Mutating a minibinder against the enamine deaminase RidA

The target is RidA from an unclassified member of the Deltaproteobacteria: MRKSIGKVYHAGGRMPWGEGAVARGTFVFLSGTTGRDPETDLCPPSMGEQTLMCWDRIKESLEKVGTSCKNIVQRVTYVTDMDEWFSHGLLFQNRWMAKNCPELLDDEPGSALIGVTRLALREMKVEIMVVAVIPE

The starting binder, and first template, is: MTKEEKLVIEAINKLKNGEATLYSILDILIEVVILINAKEFYDELFQIQPVLIKYGTAPKKSKKLRIRLIELFKKLLKKIKEKN

Predicted complex (target, then binder):
Amino acid sequence: MRKSIGKVYHAGGRMPWGEGAVARGTFVFLSGTTGRDPETDLCPPSMGEQTLMCWDRIKESLEKVGTSCKNIVQRVTYVTDMDEWFSHGLLFQNRWMAKNCPELLDDEPGSALIGVTRLALREMKVEIMVVAVIPE
Amino acid sequence: MTKEEKLVIEAINKLKNGEATLYSILDILIEVVILINAKEFYDELFQIQPVLIKYGTAPKKSKKLRIRLIELFKKLLKKIKEKN
């Protein structure tokens, strides 16, 4: 079972996060995922492209253990530039979600968005850490 | 008229004509942010996205939200024209 506590609204719009989630089942705690392409060991140059790489990798990791992005209960997003996130990264995330996991746009996980000075490598612009459930 | 201005007008027209889907408008916005200096428009882009998500994910499309989206896209268009 995975259930959203509620939707969050600001300025008449729907925020990309929910109040939180209640879940029962086996929990999956993923490490933070960056925009580094595991085949090339390079980060795409833009925050939006790195965000797409993060989500592709998260999706793959969750599928390996028998769940999917719709079962994410918590998400923390670390960004090196908050203005670039709202103008670029978030847009690419919303597009990725609309195609690959529209359920998560409708029933958002509990979330935090945090600005940091830098991530582990200089070219890294975004890192996303999720907790998901394999529901019972 | 620049390509990014034409794309924003396309989004407005899709909203007016009832042809807008969530993905189609997000795809147009992706093309726009590639063509502009996106950080200069962070406020306009941030204002659009929550409203677009609420509108696009609803089972029935709200006329009130559609009107608001058109207003927000017109604000973006105006700022793009001012910077061009």

All structures and outcomes here are computed, and none has been tested by experiment.

What do the binder mutations V33->K/L45->Q/F46->V/I53->L do?

Result: The design ranks far worse, with no reliable placement on the target. In the template, V33 touches target L91, L45 touches S87, F46 touches F86, and I53 meets R14, N94 and L105. Trading hydrophobic side chains for polar or smaller ones may spoil this fit, but no single mutation can be blamed.

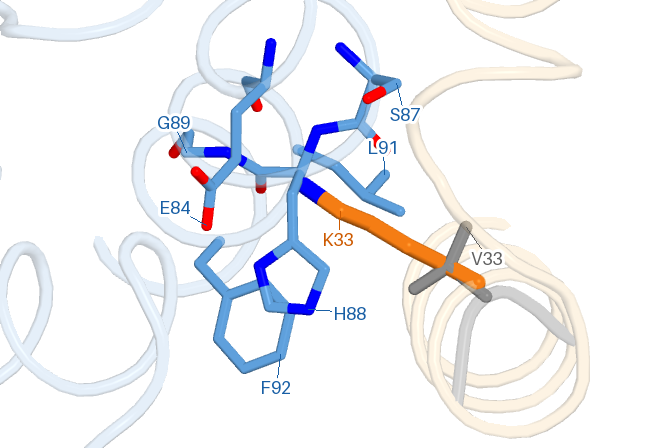
V33->K overlaid on the earlier pose near target H88, L91 and F92, with the old side chain gray, the new one orange and target residues blue. Dashes in these pictures mark polar contacts in a single prediction; a bond that most other predictions lack is treated as absent in the text.

How does I30->Y/A38->N/K39->Y/I53->N fare?

Result: It comes out far behind in the prediction, and its binding mode is uncertain. Binder I30 normally rests against target L91, F92 and R95, while A38 only grazes the surface. Tyrosine cannot reproduce the salt bridge from binder K39 to target D81, and asparagine makes position 53 polar. Any of these changes could contribute.

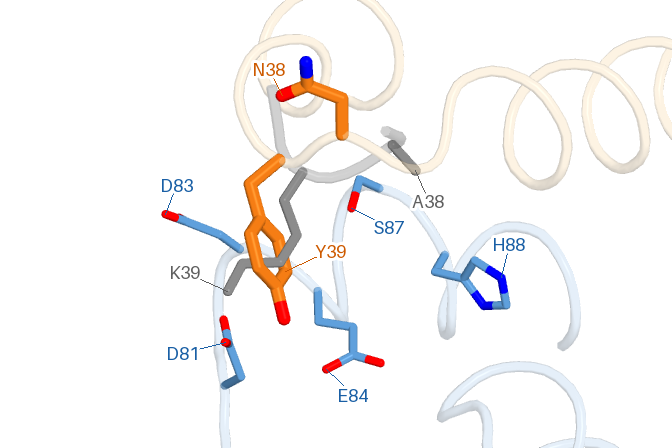
K39->Y and A38->N overlaid on the earlier pose, with target D81, D83, E84, S87 and H88.

What happens with I53->E alone, in the binder's third helix?

Result: The mutation is predicted to be very damaging, leaving no dependable pose. Isoleucine lies against target R14, N94 and L105. A carboxylate probably suits the greasy L105 poorly, and nearby target E108 may repel it.

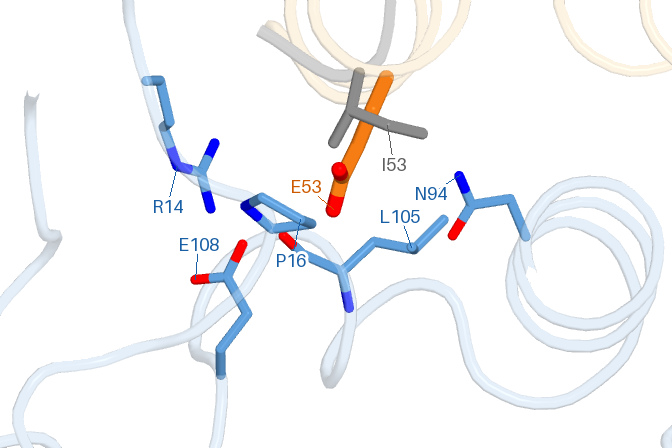
I53->E with target R14, N94, L105 and E108.

What about Q49->V, one turn earlier?

Result: This is computed to be highly unfavorable, and the binder is not placed with confidence. Its Q49 hydrogen-bonds to target N94 and the backbone of F86 and L91, while touching L90 and L91. Valine is shorter and has no polar group, so losing those bonds is a likely cause.

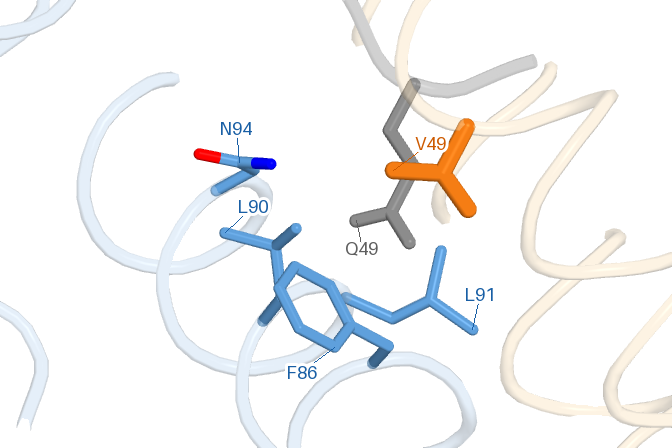
Q49->V with target F86, L90, L91 and N94.

How does I53->F compare with the template?

Result: It is predicted to bind far more weakly. Phenylalanine keeps the contact with target L105 but loses R14 and N94. Elsewhere, binder Q49 leaves target L90, and binder Y23 replaces L22 against target A98. Hydrophobicity seems insufficient here, perhaps because a rigid ring fits badly.

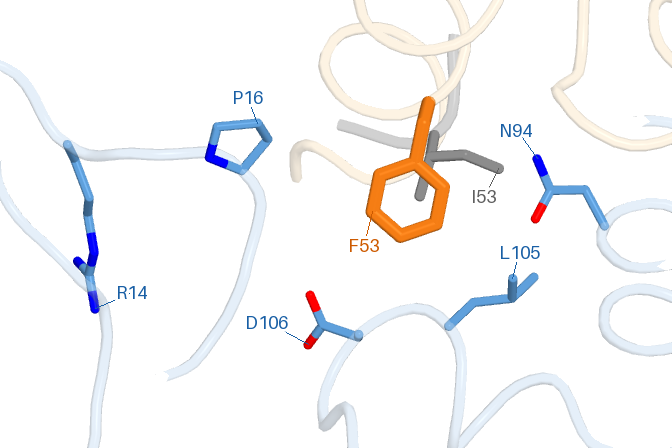
I53->F with target R14, N94 and L105.

What follows from Y42->H/P50->Q/I53->S/R68->W?

Result: The design ranks far worse and has no trustworthy pose. In the template, binder Y42 touches target D83, P50 lies along target G13 to M15 with a backbone hydrogen bond to R14, and R68 makes no lasting contact. Serine removes most of the nonpolar surface at 53, a plausible but unisolated cause.

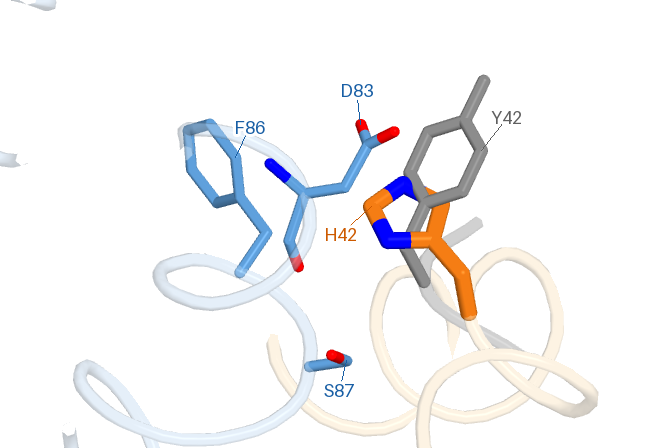
Y42->H with target D83, F86 and S87.

What does Y42->A, in the third helix, do by itself?

Result: It is predicted to be strongly advantageous and becomes the template. Alanine still touches target D83, and binder F46 gains a contact with target L90. Removing the ring may let the helix settle more closely, and alanine favors helices, though the contacts only partly explain so large a gain.

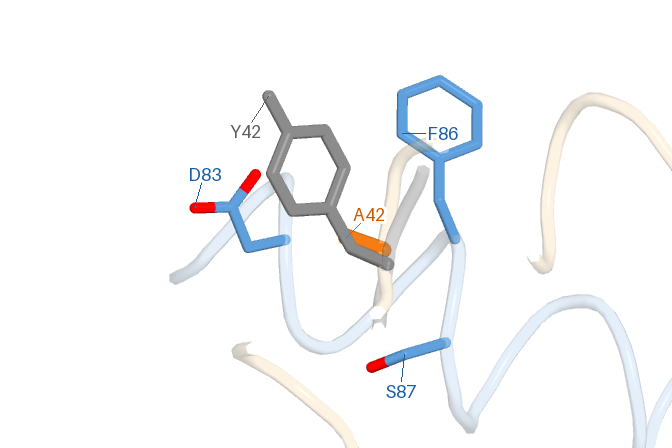
Y42->A with target D83, F86 and S87.

Where does V33->L/A42->G/L45->S/Q49->L land?

Result: It falls far behind in the prediction, without a reliable pose. The mutations disturb binder contacts with target H88 and L91 (V33), D83 (A42) and S87 (L45). Leucine cannot make the side-chain hydrogen bonds of binder Q49, and glycine tends to loosen helices, but their effects cannot be separated.

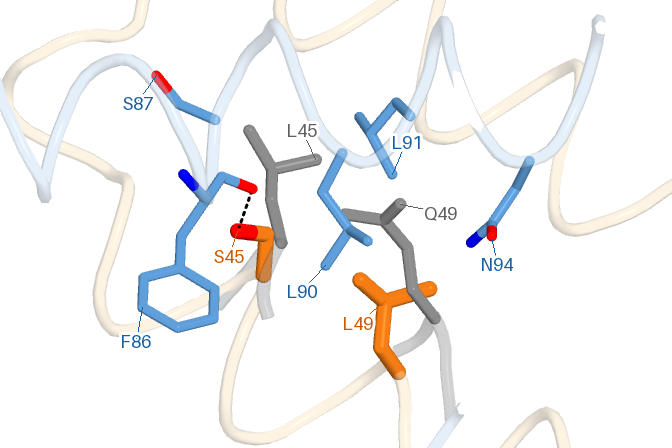
Q49->L and L45->S with target F86, S87, L90, L91 and N94.

What is the effect of Y23->I, in the second helix?

Result: The design ranks better and is the new template. Tyrosine touches target R95, A98 and K99, whereas isoleucine keeps only R95 and A98. A compact aliphatic group may suit the arginine's hydrocarbon stem and the small alanine, but no new contact accounts for the improvement.

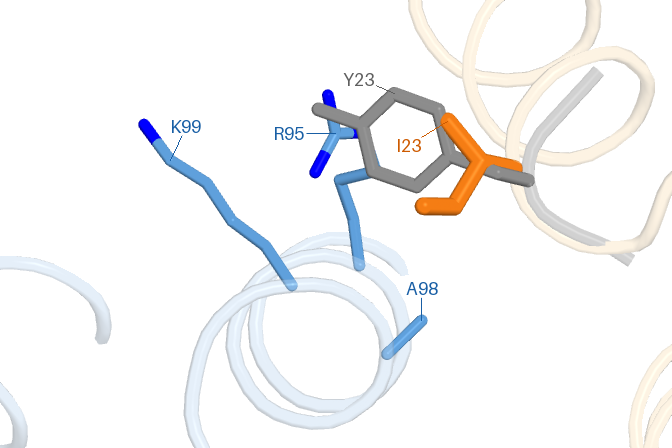
Y23->I with target R95, A98 and K99.

How does A38->S, in the third helix, turn out?

Result: It is predicted to be tolerated, ranking about level, so the template stays. Alanine grazes target S87, and serine brushes H88 as well. Binder I34 also reaches target F92, to no evident benefit. Position 38 appears too peripheral for a hydroxyl to matter.

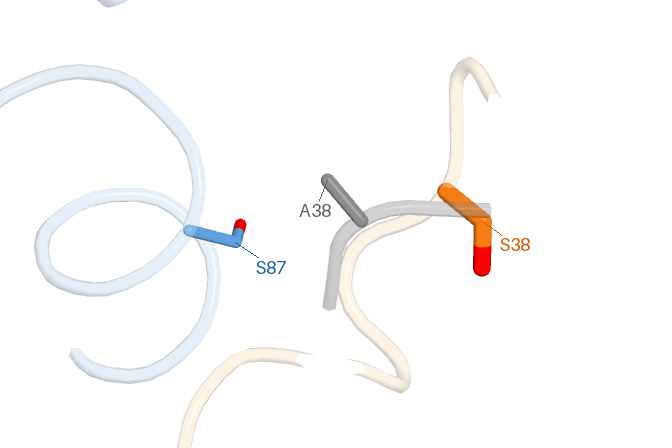
A38->S with target S87.

What does D27->R do in the second helix?

Result: The design is predicted to bind much more weakly. Binder D27 forms a salt bridge with target R95, while arginine finds no stable partner. The reversal probably replaces attraction with repulsion.

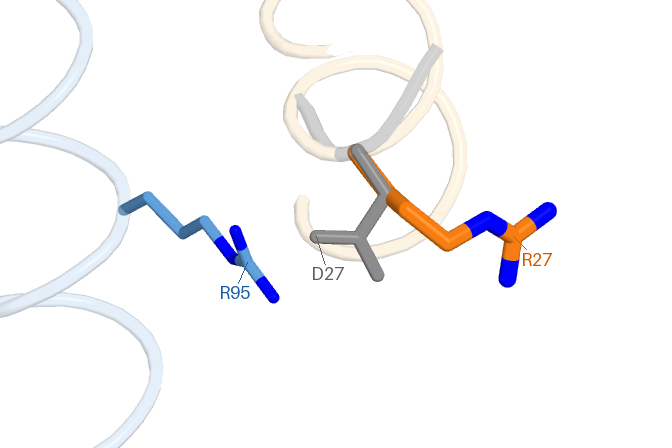
D27->R with target R95.

And D27->Y/K39->H/F46->M/V51->L?

Result: The set is computed to be very unfavorable, and its placement is uncertain. It removes the charges that pair binder D27 with target R95 and binder K39 with target D81, along with the ring lying on target F86 and L90. Binder V51 only skims target G13. The lost salt bridges are plausible culprits, without being isolated.

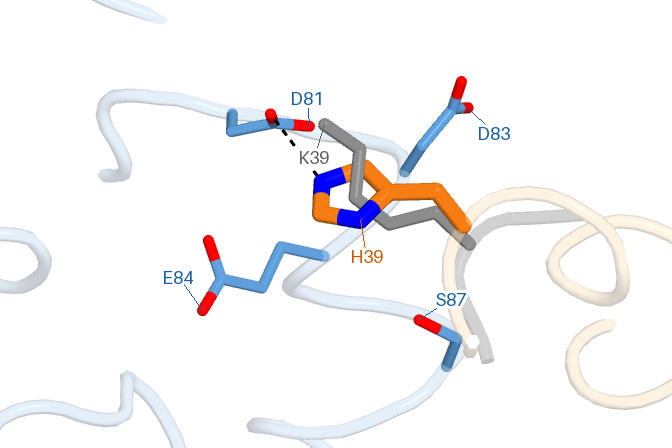
K39->H with target D81, D83, E84 and S87.

How does A38->T fare?

Result: The ranking is essentially unchanged, and alanine is kept. Like serine, threonine lightly touches target S87 and H88. Binder I34 meets target F92 and binder K54 hydrogen-bonds to the backbone of target G12, yet neither brings a gain. This edge position seems to accept various small residues.

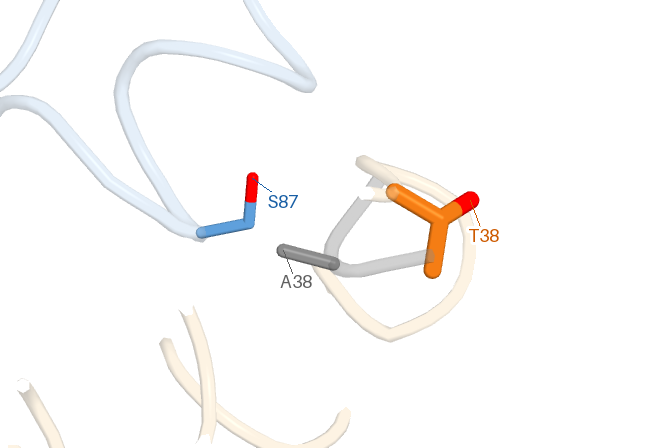
A38->T with target S87.

What happens with I53->R?

Result: It comes out about even in the prediction and is not carried forward. Arginine retains isoleucine's contacts with target N94 and L105 and adds P16. It hydrogen-bonds to N94 and the backbone of R14, M15 and L105, and forms a salt bridge with E108. Its flexible stem may stand in for isoleucine, while the like charge of target R14 and the cost of shedding water may cancel the new bonds.

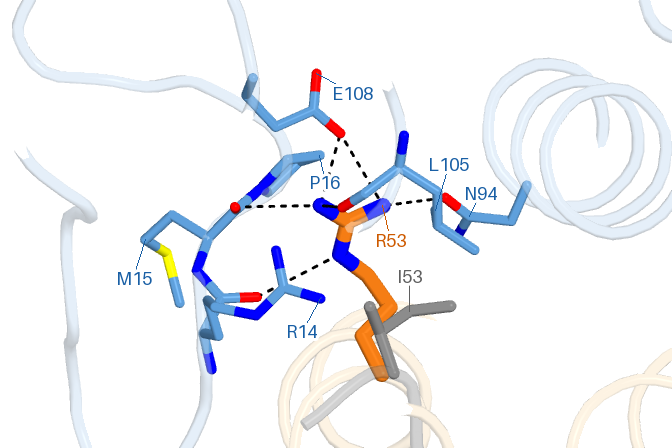
I53->R with target R14, M15, P16, N94, L105 and E108.

What about L65->N, in the fourth helix?

Result: The mutation is computed to be neutral, leaving the template as it is. Neither side chain makes a persistent target contact, which probably explains the indifference.

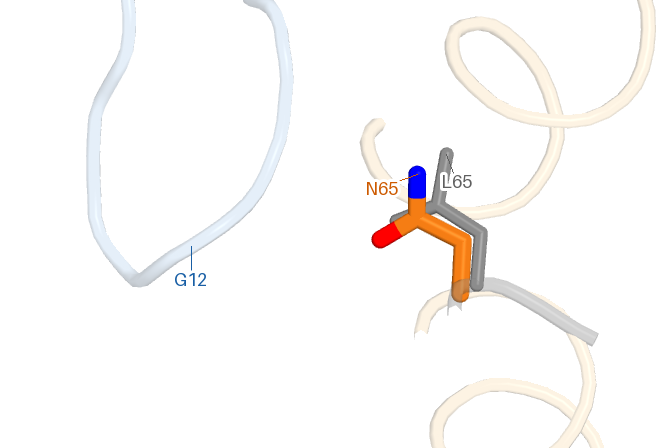
L65->N with target G12.

How does A42->L/P50->V/K54->R/T57->L, all in the third helix, compare?

Result: The design is predicted to bind more tightly and becomes the template. Binder L42 extends from target D83 to F86 and S87, and L57 sits against target L105 and D106, which threonine only brushed. Binder R54 now leans on target R14, while V50 keeps R14 but gives up G13. Meanwhile binder L45 loses target S87, and Q49 loses L90 and its hydrogen bond to F86. Added nonpolar contact and removal of a helix proline may outweigh these losses, but the credit belongs to the group.

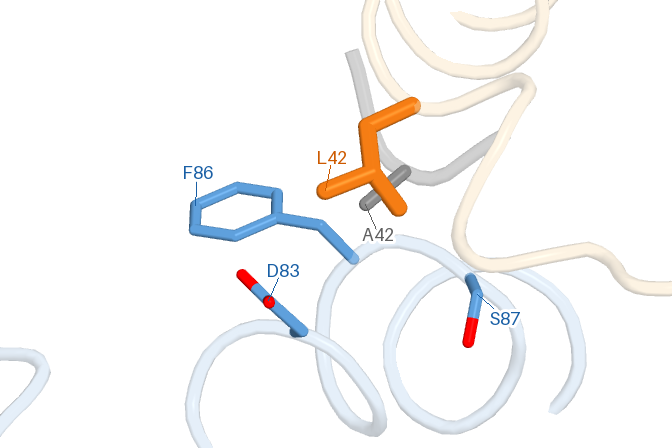
A42->L with target D83, F86 and S87.

What does L57->E do?

Result: It ranks worse and is dropped. Glutamate leaves target L105 and D106 for K7, Y9 and R14, hydrogen-bonding to Y9 and forming a salt bridge with R14. Binder V50 and I53 gain contacts around target R14, but I53 loses N94 and L105. The new polar bonds apparently do not repay uncovering L105.

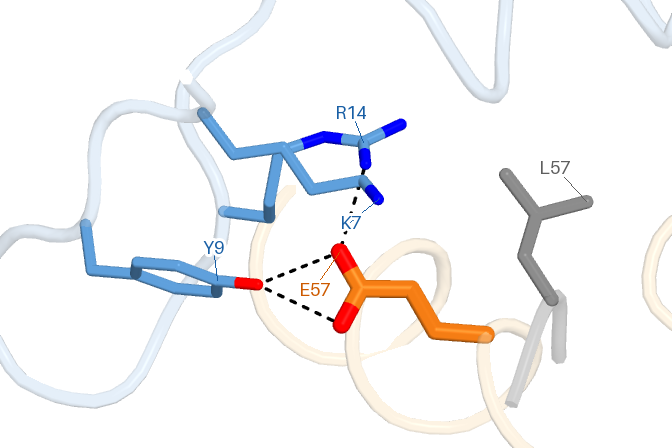
L57->E with target K7, Y9 and R14, the old binder overlaid on the new pose.

The best design overall carries Y23->I/Y42->L/P50->V/K54->R/T57->L relative to the start. It ranks far above the starting binder and has a confidently predicted interface. Its sequence is: MTKEEKLVIEAINKLKNGEATLISILDILIEVVILINAKEFLDELFQIQVVLIRYGLAPKKSKKLRIRLIELFKKLLKKIKEKN

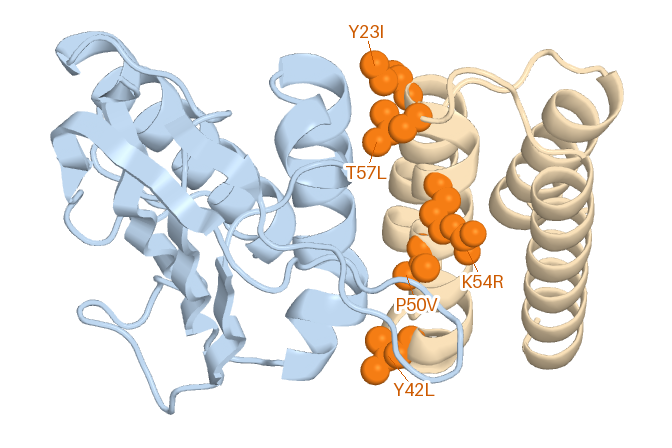
The final complex, target pale blue and binder pale orange, with side chains that differ from the start as orange spheres.

Against this target, the predictions favor nonpolar coverage held in place by a few polar partners. Binder L26, L29, I30 and V33 cover the target surface around L91 and R95, and F46 covers F86 and L90, though none is tested alone. Single mutations support an acidic residue at binder 27, facing target R95, and glutamine at 49, bonding to target N94 and the L91 backbone. Binder K39 pairs with target D81, but changes only in groups.

The predictions also prefer aliphatic residues to tyrosine at binder 23 and 42, with isoleucine at the former and alanine or, within a set of mutations, leucine at the latter. Near target L105 they favor isoleucine or arginine at binder 53 and leucine at 57, while 38 and 65 tolerate the polar residues tried. They argue against arginine at 27, valine at 49, phenylalanine at 53 and glutamate at 53 or 57, and they suggest that extra hydrogen bonds alone need not improve a design.